# Fitting a minibinder to a DUF192 surface

The starting design is a 90-residue minibinder that sets a helix, a β-sheet and its C-terminal tail against a DUF192 domain-containing protein from Actinomycetota. All structures and binding outcomes here are computed, not measured.

Target sequence: MSWLVSEARVLASAESATTRTERRRGLLGRTGIEGAYVIDPCRWVHTVGMKFPIDVAFLDGDGVVVRTAQMPRHRVGLPMLRARSVIEAEAGAFARWGLCVGDTIEVRCDSTATTADQA

Starting binder: NIVYSEAEKRAFLEYVENKNPKGVIEYDSKKGQAVGTVVDGNYTVNVVVRIEKRGDEEYLVVDLSLARKGSKKALMSVTLDLNLDELDRQ

Predicted structure:
Amino acid sequence: MSWLVSEARVLASAESATTRTERRRGLLGRTGIEGAYVIDPCRWVHTVGMKFPIDVAFLDGDGVVVRTAQMPRHRVGLPMLRARSVIEAEAGAFARWGLCVGDTIEVRCDSTATTADQA
Amino acid sequence: NIVYSEAEKRAFLEYVENKNPKGVIEYDSKKGQAVGTVVDGNYTVNVVVRIEKRGDEEYLVVDLSLARKGSKKALMSVTLDLNLDELDRQ
């Protein structure tokens, strides 16, 4: 189980995209998500064909949130070339979690780091 | 005929991003591309975003065209060709 953490505060549960296919698909095909979806690397997002609107955060290489947006369905973003990764969530989730531009976000796994044997 | 450096193209994209605080452009399913306009005072930037397949690779193509509001004559036009795998970092 993974979590989004900012300054020792747990913001939400998190899932991570682990393959190129998952990064390209994002949340396409789902009807919702309870926590966050982390896509690393990622510098461009769209919602074409999505079933629900999302909150999007772009993080730089230091994990700092540099931009957020709420994206309705069927939109295309401009690429954020300074970003390293993206966090996606259901629209309104960032407000509930208190996730803001300027926050440093860390993904922490509370199971084990030895899952590095990544088949 | 003006040739812009990659740095100049990226700077112009950043300028356009800063003038579009929501960061989104509507998708036109009939044309298979996103087309929009970003306004900054007396200037407009027409934006087209599309995917092009080039062999086994896909590119995000971003066309940006700056004009004075109400004018059809572009003052500046650039195209950024971004390999989609580089946007998802390998």

The binder's first strand pairs with a target strand through a backbone hydrogen bond from I25 to target V76. Beside it, L13 in the helix and L60, V62 and L82 in the sheet surround a nonpolar target loop carrying L78, P79 and L81. The tail hydrogen-bonds to target R43, covers target W44 and uses D85 to form salt bridges with target R20 and R24.

Each candidate is built on, and compared with, the best design so far. Residues belong to the binder unless marked as the target's.

## The sheet, helix and tail

The first candidate, V62→L, lengthens a fourth-strand side chain that rests on target P79. With this mutation, predicted affinity stays about where it was. Leucine meets the same proline, while Y27 gains a backbone hydrogen bond to target H74 and L13 loses touch with target L78. These shifts may offset each other, and valine stays.

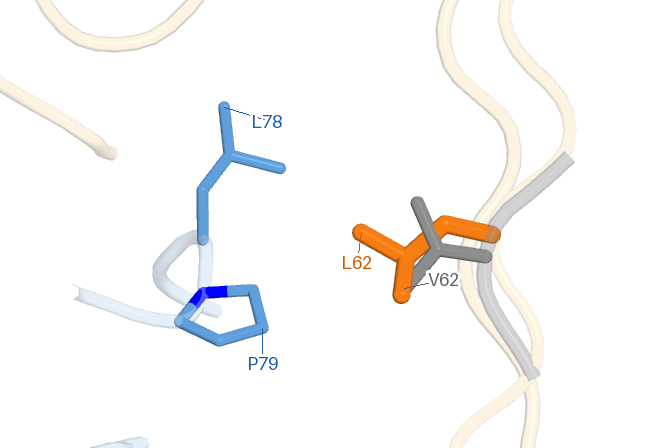
V62→L near target L78 and P79, with the old side chain in gray, the new one in orange and target residues in blue. Here and below, any dashes link polar atoms that lie close in one sampled model; a bond that most other predictions lack is treated as absent in the text.

E14→H/A34→L changes a helix residue that grazes target R82 and a second-strand alanine that sits against target V76. Predicted binding afterward is greatly reduced, and the pair is dropped. The binder cannot be placed reliably, so there are no new contacts to read. Leucine may crowd the space beside target V76, but its effect cannot be separated from the histidine's.

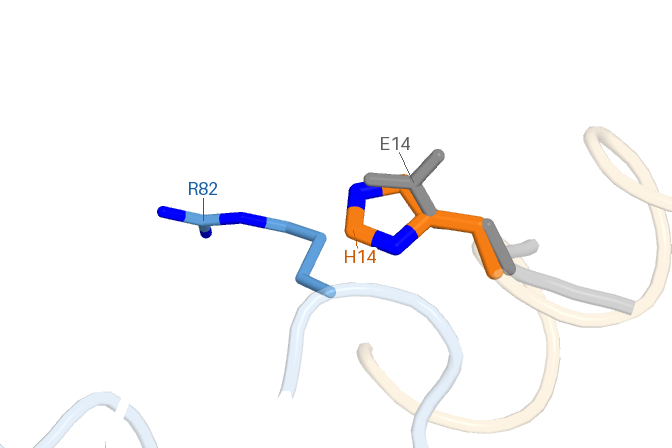
E14→H, shown with target R82.

E14→A/L84→D trims the same glutamate and puts a charge in the tail, where leucine lies against target R24 and W44. The model expects binding to fall, so neither is kept. A14 makes no consistent contact. D84 forms a salt bridge with target R24, but D85 loses its own, position 84 no longer covers target W44, and L87 leaves target P79. The tail seems to give up nonpolar contact just to relocate a salt bridge.

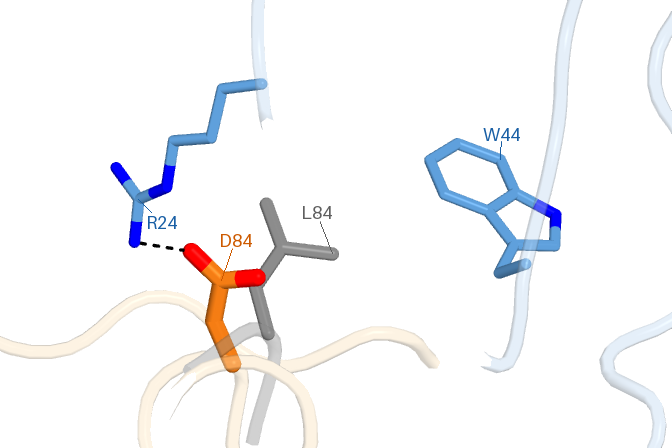
L84→D beside target R24 and W44.

L13→E replaces the helix leucine that nestles against target L78 and L81. Predicted affinity falls steeply, no dependable bound arrangement emerges, and the starting design stands. The likely cause is the cost of pulling a carboxylate out of water and placing it between leucines that cannot balance its charge.

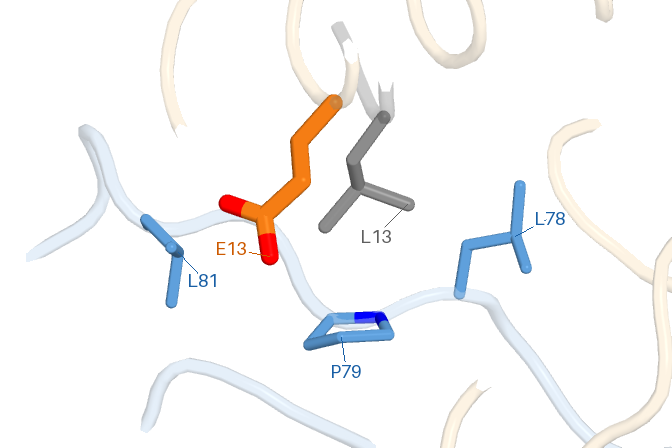
L13→E at the target loop of L78, P79 and L81.

## The paired strand and the loops

I25→F puts an aromatic ring on the first strand, where isoleucine bonds to the backbone of target V76 and leans on target L78. Modelled binding improves, making this the best design so far. Phenylalanine keeps both contacts, and Y27 gains a backbone hydrogen bond to target H74. That bond also appears with V62→L without a benefit, so a better fit of the ring against target L78 may be what counts.

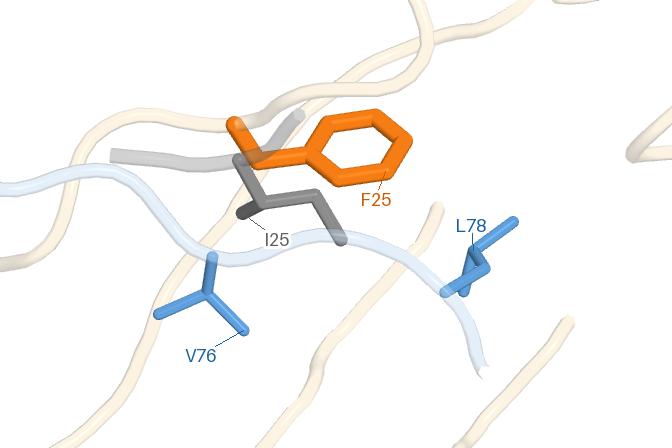
I25→F next to target V76 and L78.

R89→L removes a tail arginine that touches target W44 and H46 and hydrogen-bonds to the latter. The model expects binding to hold, and the mutation is not adopted. Leucine only brushes target R23 and P41, which suggests that the arginine's contacts contribute little overall.

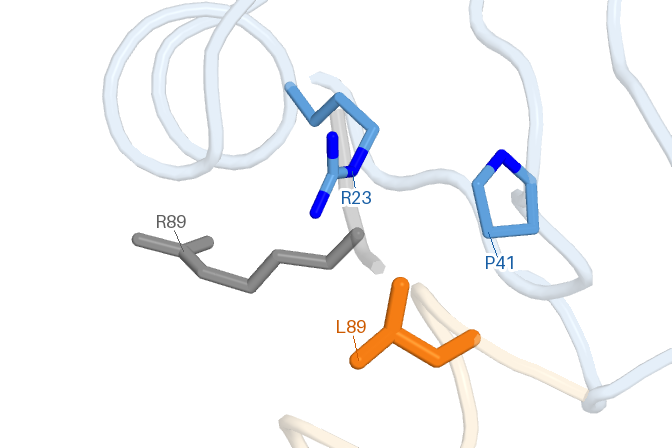
R89→L near target R23 and P41, with the old binder laid onto the new pose.

L13→I/F25→Y alters two neighbours of target L78: L13, which also reaches target P79 and L81, and F25, which pairs with target V76. Predicted affinity falls, and both are discarded. Y25 retains the phenylalanine's contacts, but I13 only skims the loop. New contacts from V16 to target L78 and from the P21 backbone to target R67 do not compensate. Isoleucine branches closer to the backbone and may fit less well, though the tyrosine hydroxyl could also cost something.

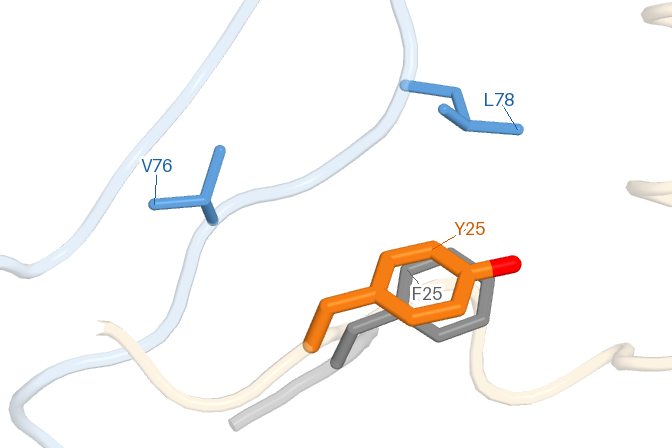
F25→Y with target V76 and L78.

S29→F/D88→G changes a loop serine with no stable target contact and a tail aspartate that rests on target P41. Predicted binding is improved, and both mutations join F25 in the best design so far. F29 now lies against target V48 and H74, while G88 lightly touches target R23, P41 and C42. The ring plausibly extends the interface and glycine may let the tail relax, so either could be responsible.

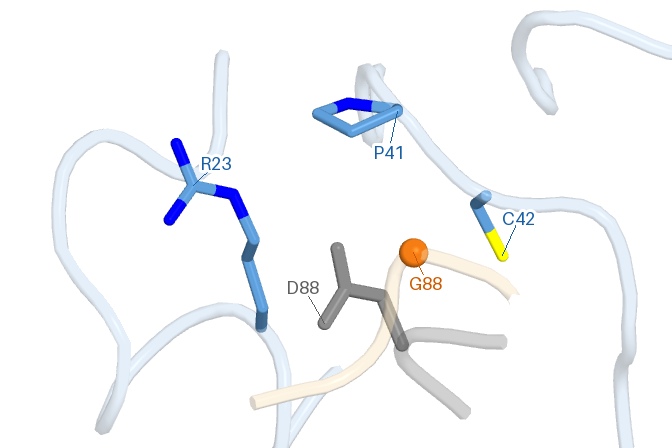
D88→G near target R23, P41 and C42.

V62→R/R89→A replaces the valine facing target P79 and the arginine on target W44. The model expects binding to fall sharply, and the pair is rejected. Both new residues keep those partners, and Q90 gains contact with target I39 and a backbone hydrogen bond to target W44. In the helix, however, R10 loses target L81, and L13 loses target L78 and L81. Since position 89 tolerates leucine, the likelier culprit is a long, charged R62 disturbing the nonpolar cluster.

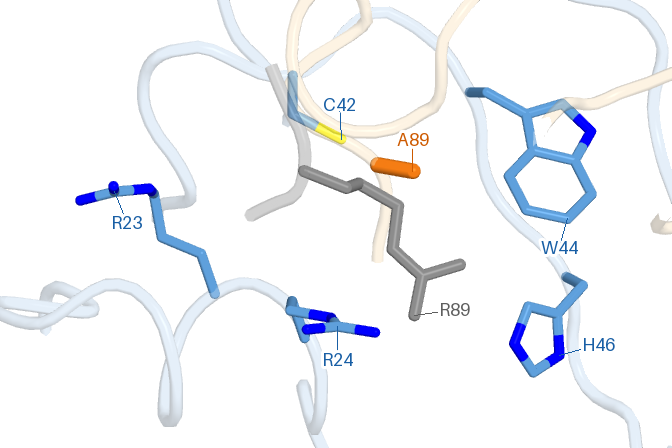
R89→A among target R23, R24, C42, W44 and H46.

E86→Y swaps a tail residue whose backbone hydrogen-bonds to target R43. Computed affinity stays about level, so glutamate remains. Tyrosine makes the same bond, and R89 adds one to the backbone of target H46. A contact made through the main chain probably depends little on the side chain.

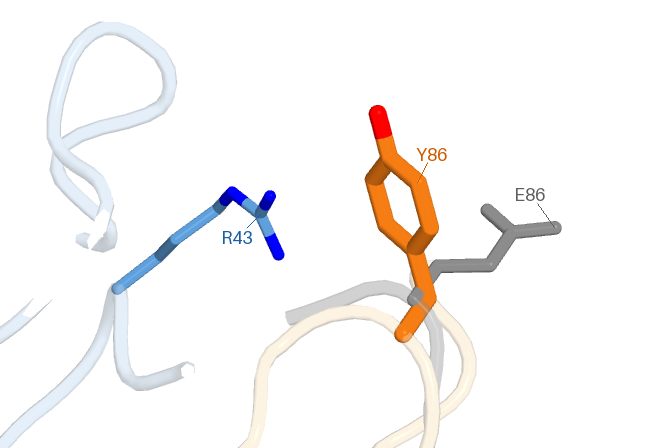
E86→Y beside target R43.

## Around the target's nonpolar loop

G23→M/F25→V enlarges a loop glycine that grazes target V76, G77 and L78, and shrinks the strand residue that pairs with target V76 and covers target L78. Predicted binding is much reduced, and neither carries forward. V25 keeps the backbone bond but loses target L78, which M23 now touches. N18 and P21 also pick up contacts with target R67. Methionine reaching in from the loop may be a poor substitute for a ring on the strand.

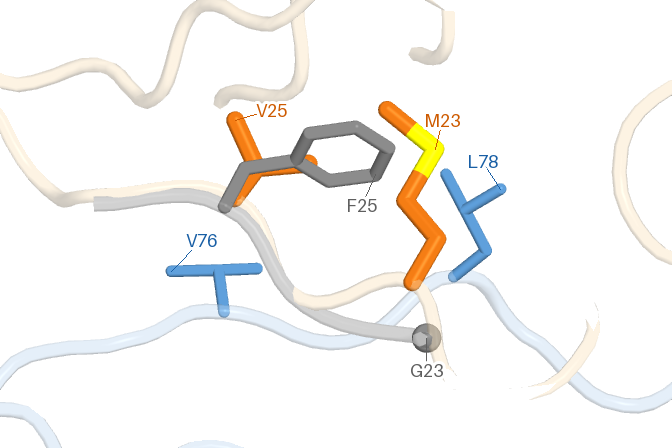
F25→V and G23→M with target V76 and L78.

G23→I/L82→F changes that glycine again, along with a fifth-strand leucine that contacts target P79. The model expects binding to hold, and the pair is set aside. I23 reaches target R67 and A69, F82 spans target P79 and L81, and L84 gains contact with target R24. The contacts do not explain why this extra coverage brings no gain.

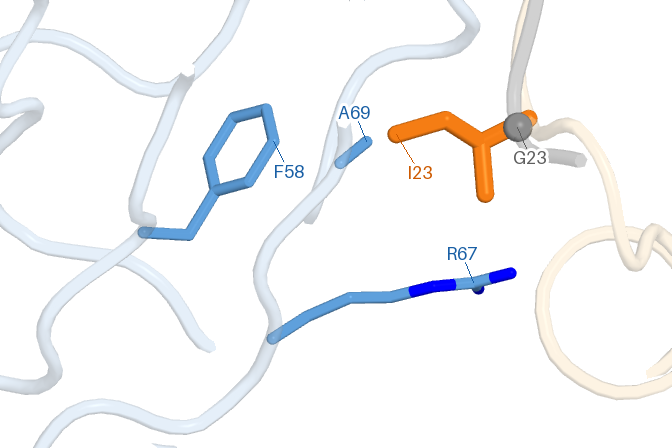
G23→I near target F58, R67 and A69.

E17→V replaces a helix glutamate that lies against target L78 and M80 while its backbone hydrogen-bonds to target R67. Predicted affinity rises, and this becomes the best design so far. Valine keeps all of those contacts, and L13 gains one with target P79. A nonpolar side chain probably suits the neighbouring leucine and methionine better than a charge does, and the backbone bond needs no carboxylate.

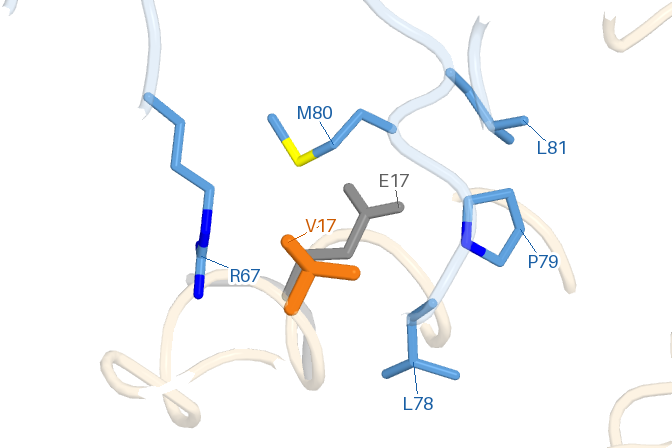
E17→V with target R67, L78, P79, M80 and L81.

L13→Y/L87→K replaces two leucines. L13 touches target L78, P79 and L81, while L87 touches target P79 and pairs with the backbone of target R43. Modelled binding is reduced, so both leucines stay. Y13 hydrogen-bonds to the backbone of target P79 but gives up target L78. K87 only brushes target P41, and the bonds from positions 86 and 87 to target R43 disappear. Sheet contacts with the target loop also shuffle. A loosened tail, a poorer helix fit or both could explain the loss.

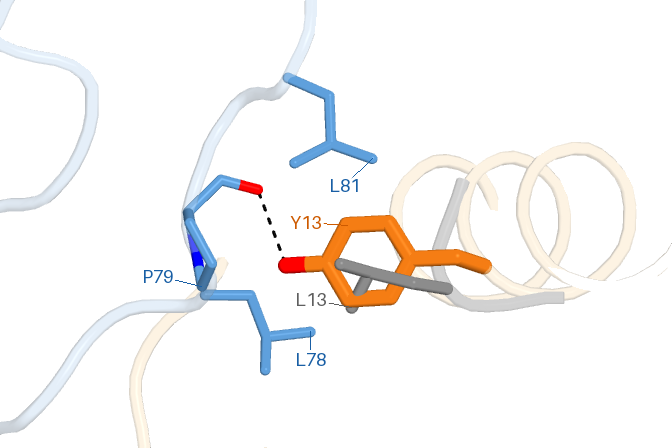
L13→Y against target L78, P79 and L81.

F25→W/L60→M enlarges the ring on target L78 and changes a fourth-strand leucine that meets target W44 and P79. The model expects binding to fall a long way, and the candidate is dropped. Both positions keep their partners and V24 gains contact with target V76, but V17 loses its backbone bond to target R67. Tryptophan may nudge the helix aside, though the contacts hardly account for so large a drop and methionine may share the blame.

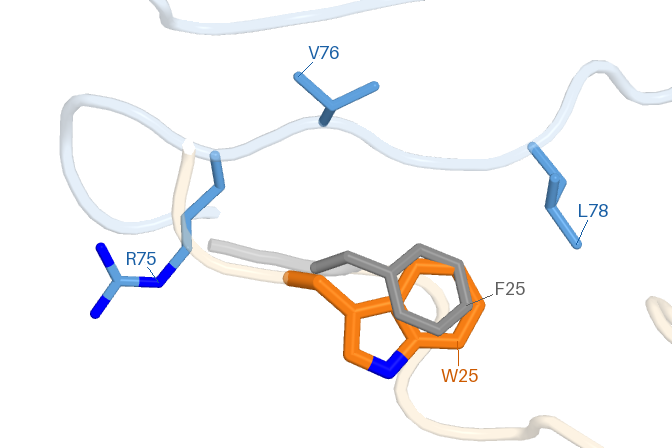
F25→W beside target R75, V76 and L78.

## The rim of the interface

K22→E reverses the charge of a loop residue in glancing contact with target R67 and A69. Predicted affinity is essentially the same, and lysine is retained. Glutamate finds no lasting partner despite the nearby arginine, probably because it stays mostly in solvent.

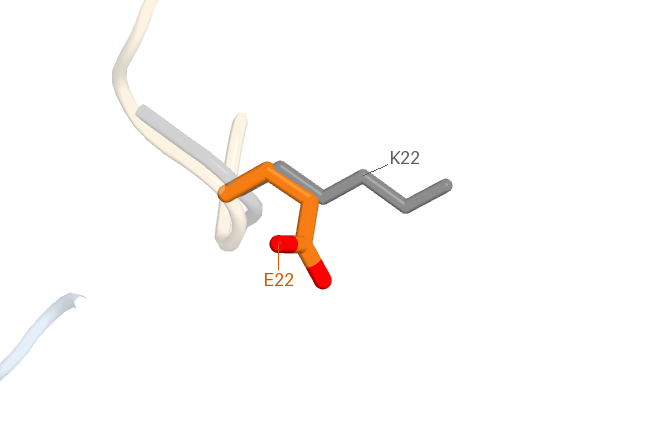
K22→E, with no target residue close enough to be drawn.

R10→N/R89→K exchanges a helix arginine on target L81 and the tail arginine on target W44. Computed binding is about unchanged, and neither mutation is kept. Both contacts survive, and K89 also meets target R24, bringing two positive charges close together. Neither site appears to need arginine specifically.

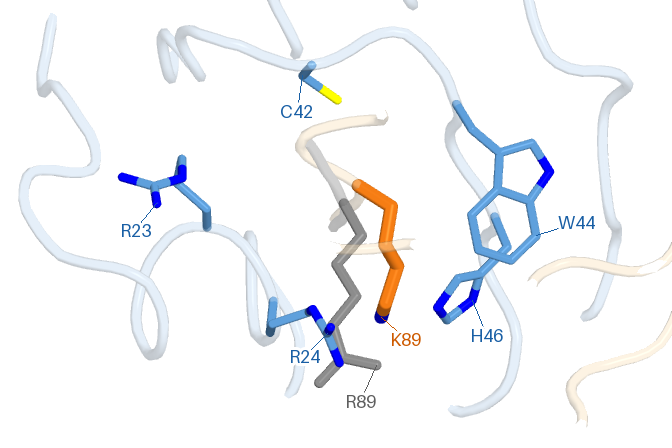
R89→K among target R23, R24, C42, W44 and H46.

Q90→F puts a ring on the C-terminal residue, where glutamine only skims target R23 and R24. The model expects binding to hold, so glutamine stays. Phenylalanine settles against target R20, but a contact at the end of a chain may be too mobile to add much.

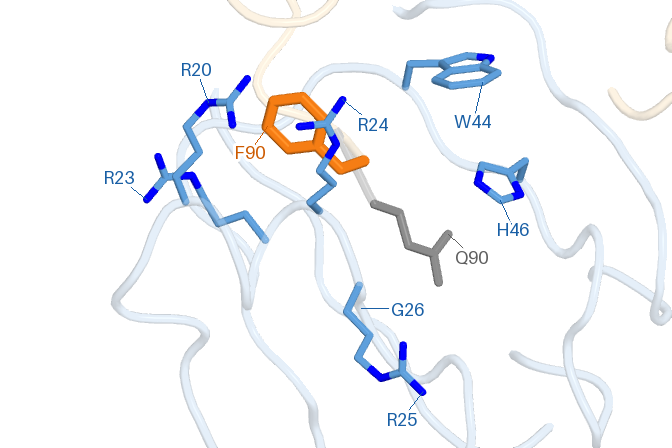
Q90→F near target R20, R23, R24, W44 and H46.

## What this target wants from a binder

The best design overall carries E17→V/I25→F/S29→F/D88→G. Its predicted binding is far better than the starting design's, and its interface is modelled with confidence.

Final binder: NIVYSEAEKRAFLEYVVNKNPKGVFEYDFKKGQAVGTVVDGNYTVNVVVRIEKRGDEEYLVVDLSLARKGSKKALMSVTLDLNLDELGRQ

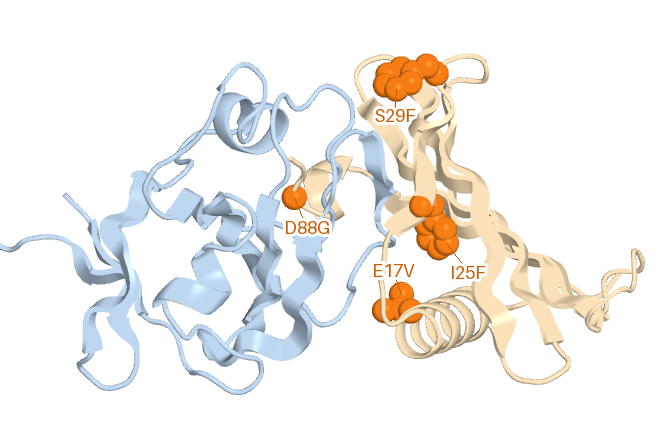
The final complex, with the target in pale blue, the binder in pale orange and side chains that differ from the start as orange spheres.

The predictions favor a well-fitted nonpolar grip on the target loop from L78 to L81. Leucine at 13 and valine at 17 supply it from the helix, with F25, L60 and L82 closing in from the sheet. Phenylalanine is the preferred residue at 25, although tyrosine, valine and tryptophan each appear only alongside a second mutation.

They also favor backbone pairing, from F25 and Y27 to target V76 and H74, and from L87 to target R43. Around these bonds, the best design keeps a small A34 against target V76, nonpolar I51, L60 and L84 on target W44, and acidic D85 facing target R20 and R24. An aromatic residue at 29 and glycine at 88 are favored as a pair.

The clearest thing to avoid is charge in the nonpolar contacts. Glutamate at 13 sharply lowers predicted binding on its own, and candidates with a charge at 62, 84 or 87 also lose ground. Substitutions tried at 10, 22, 86, 89 and 90 can leave predicted binding level, so the shape and chemistry of the core deserve attention before extra contacts at the rim.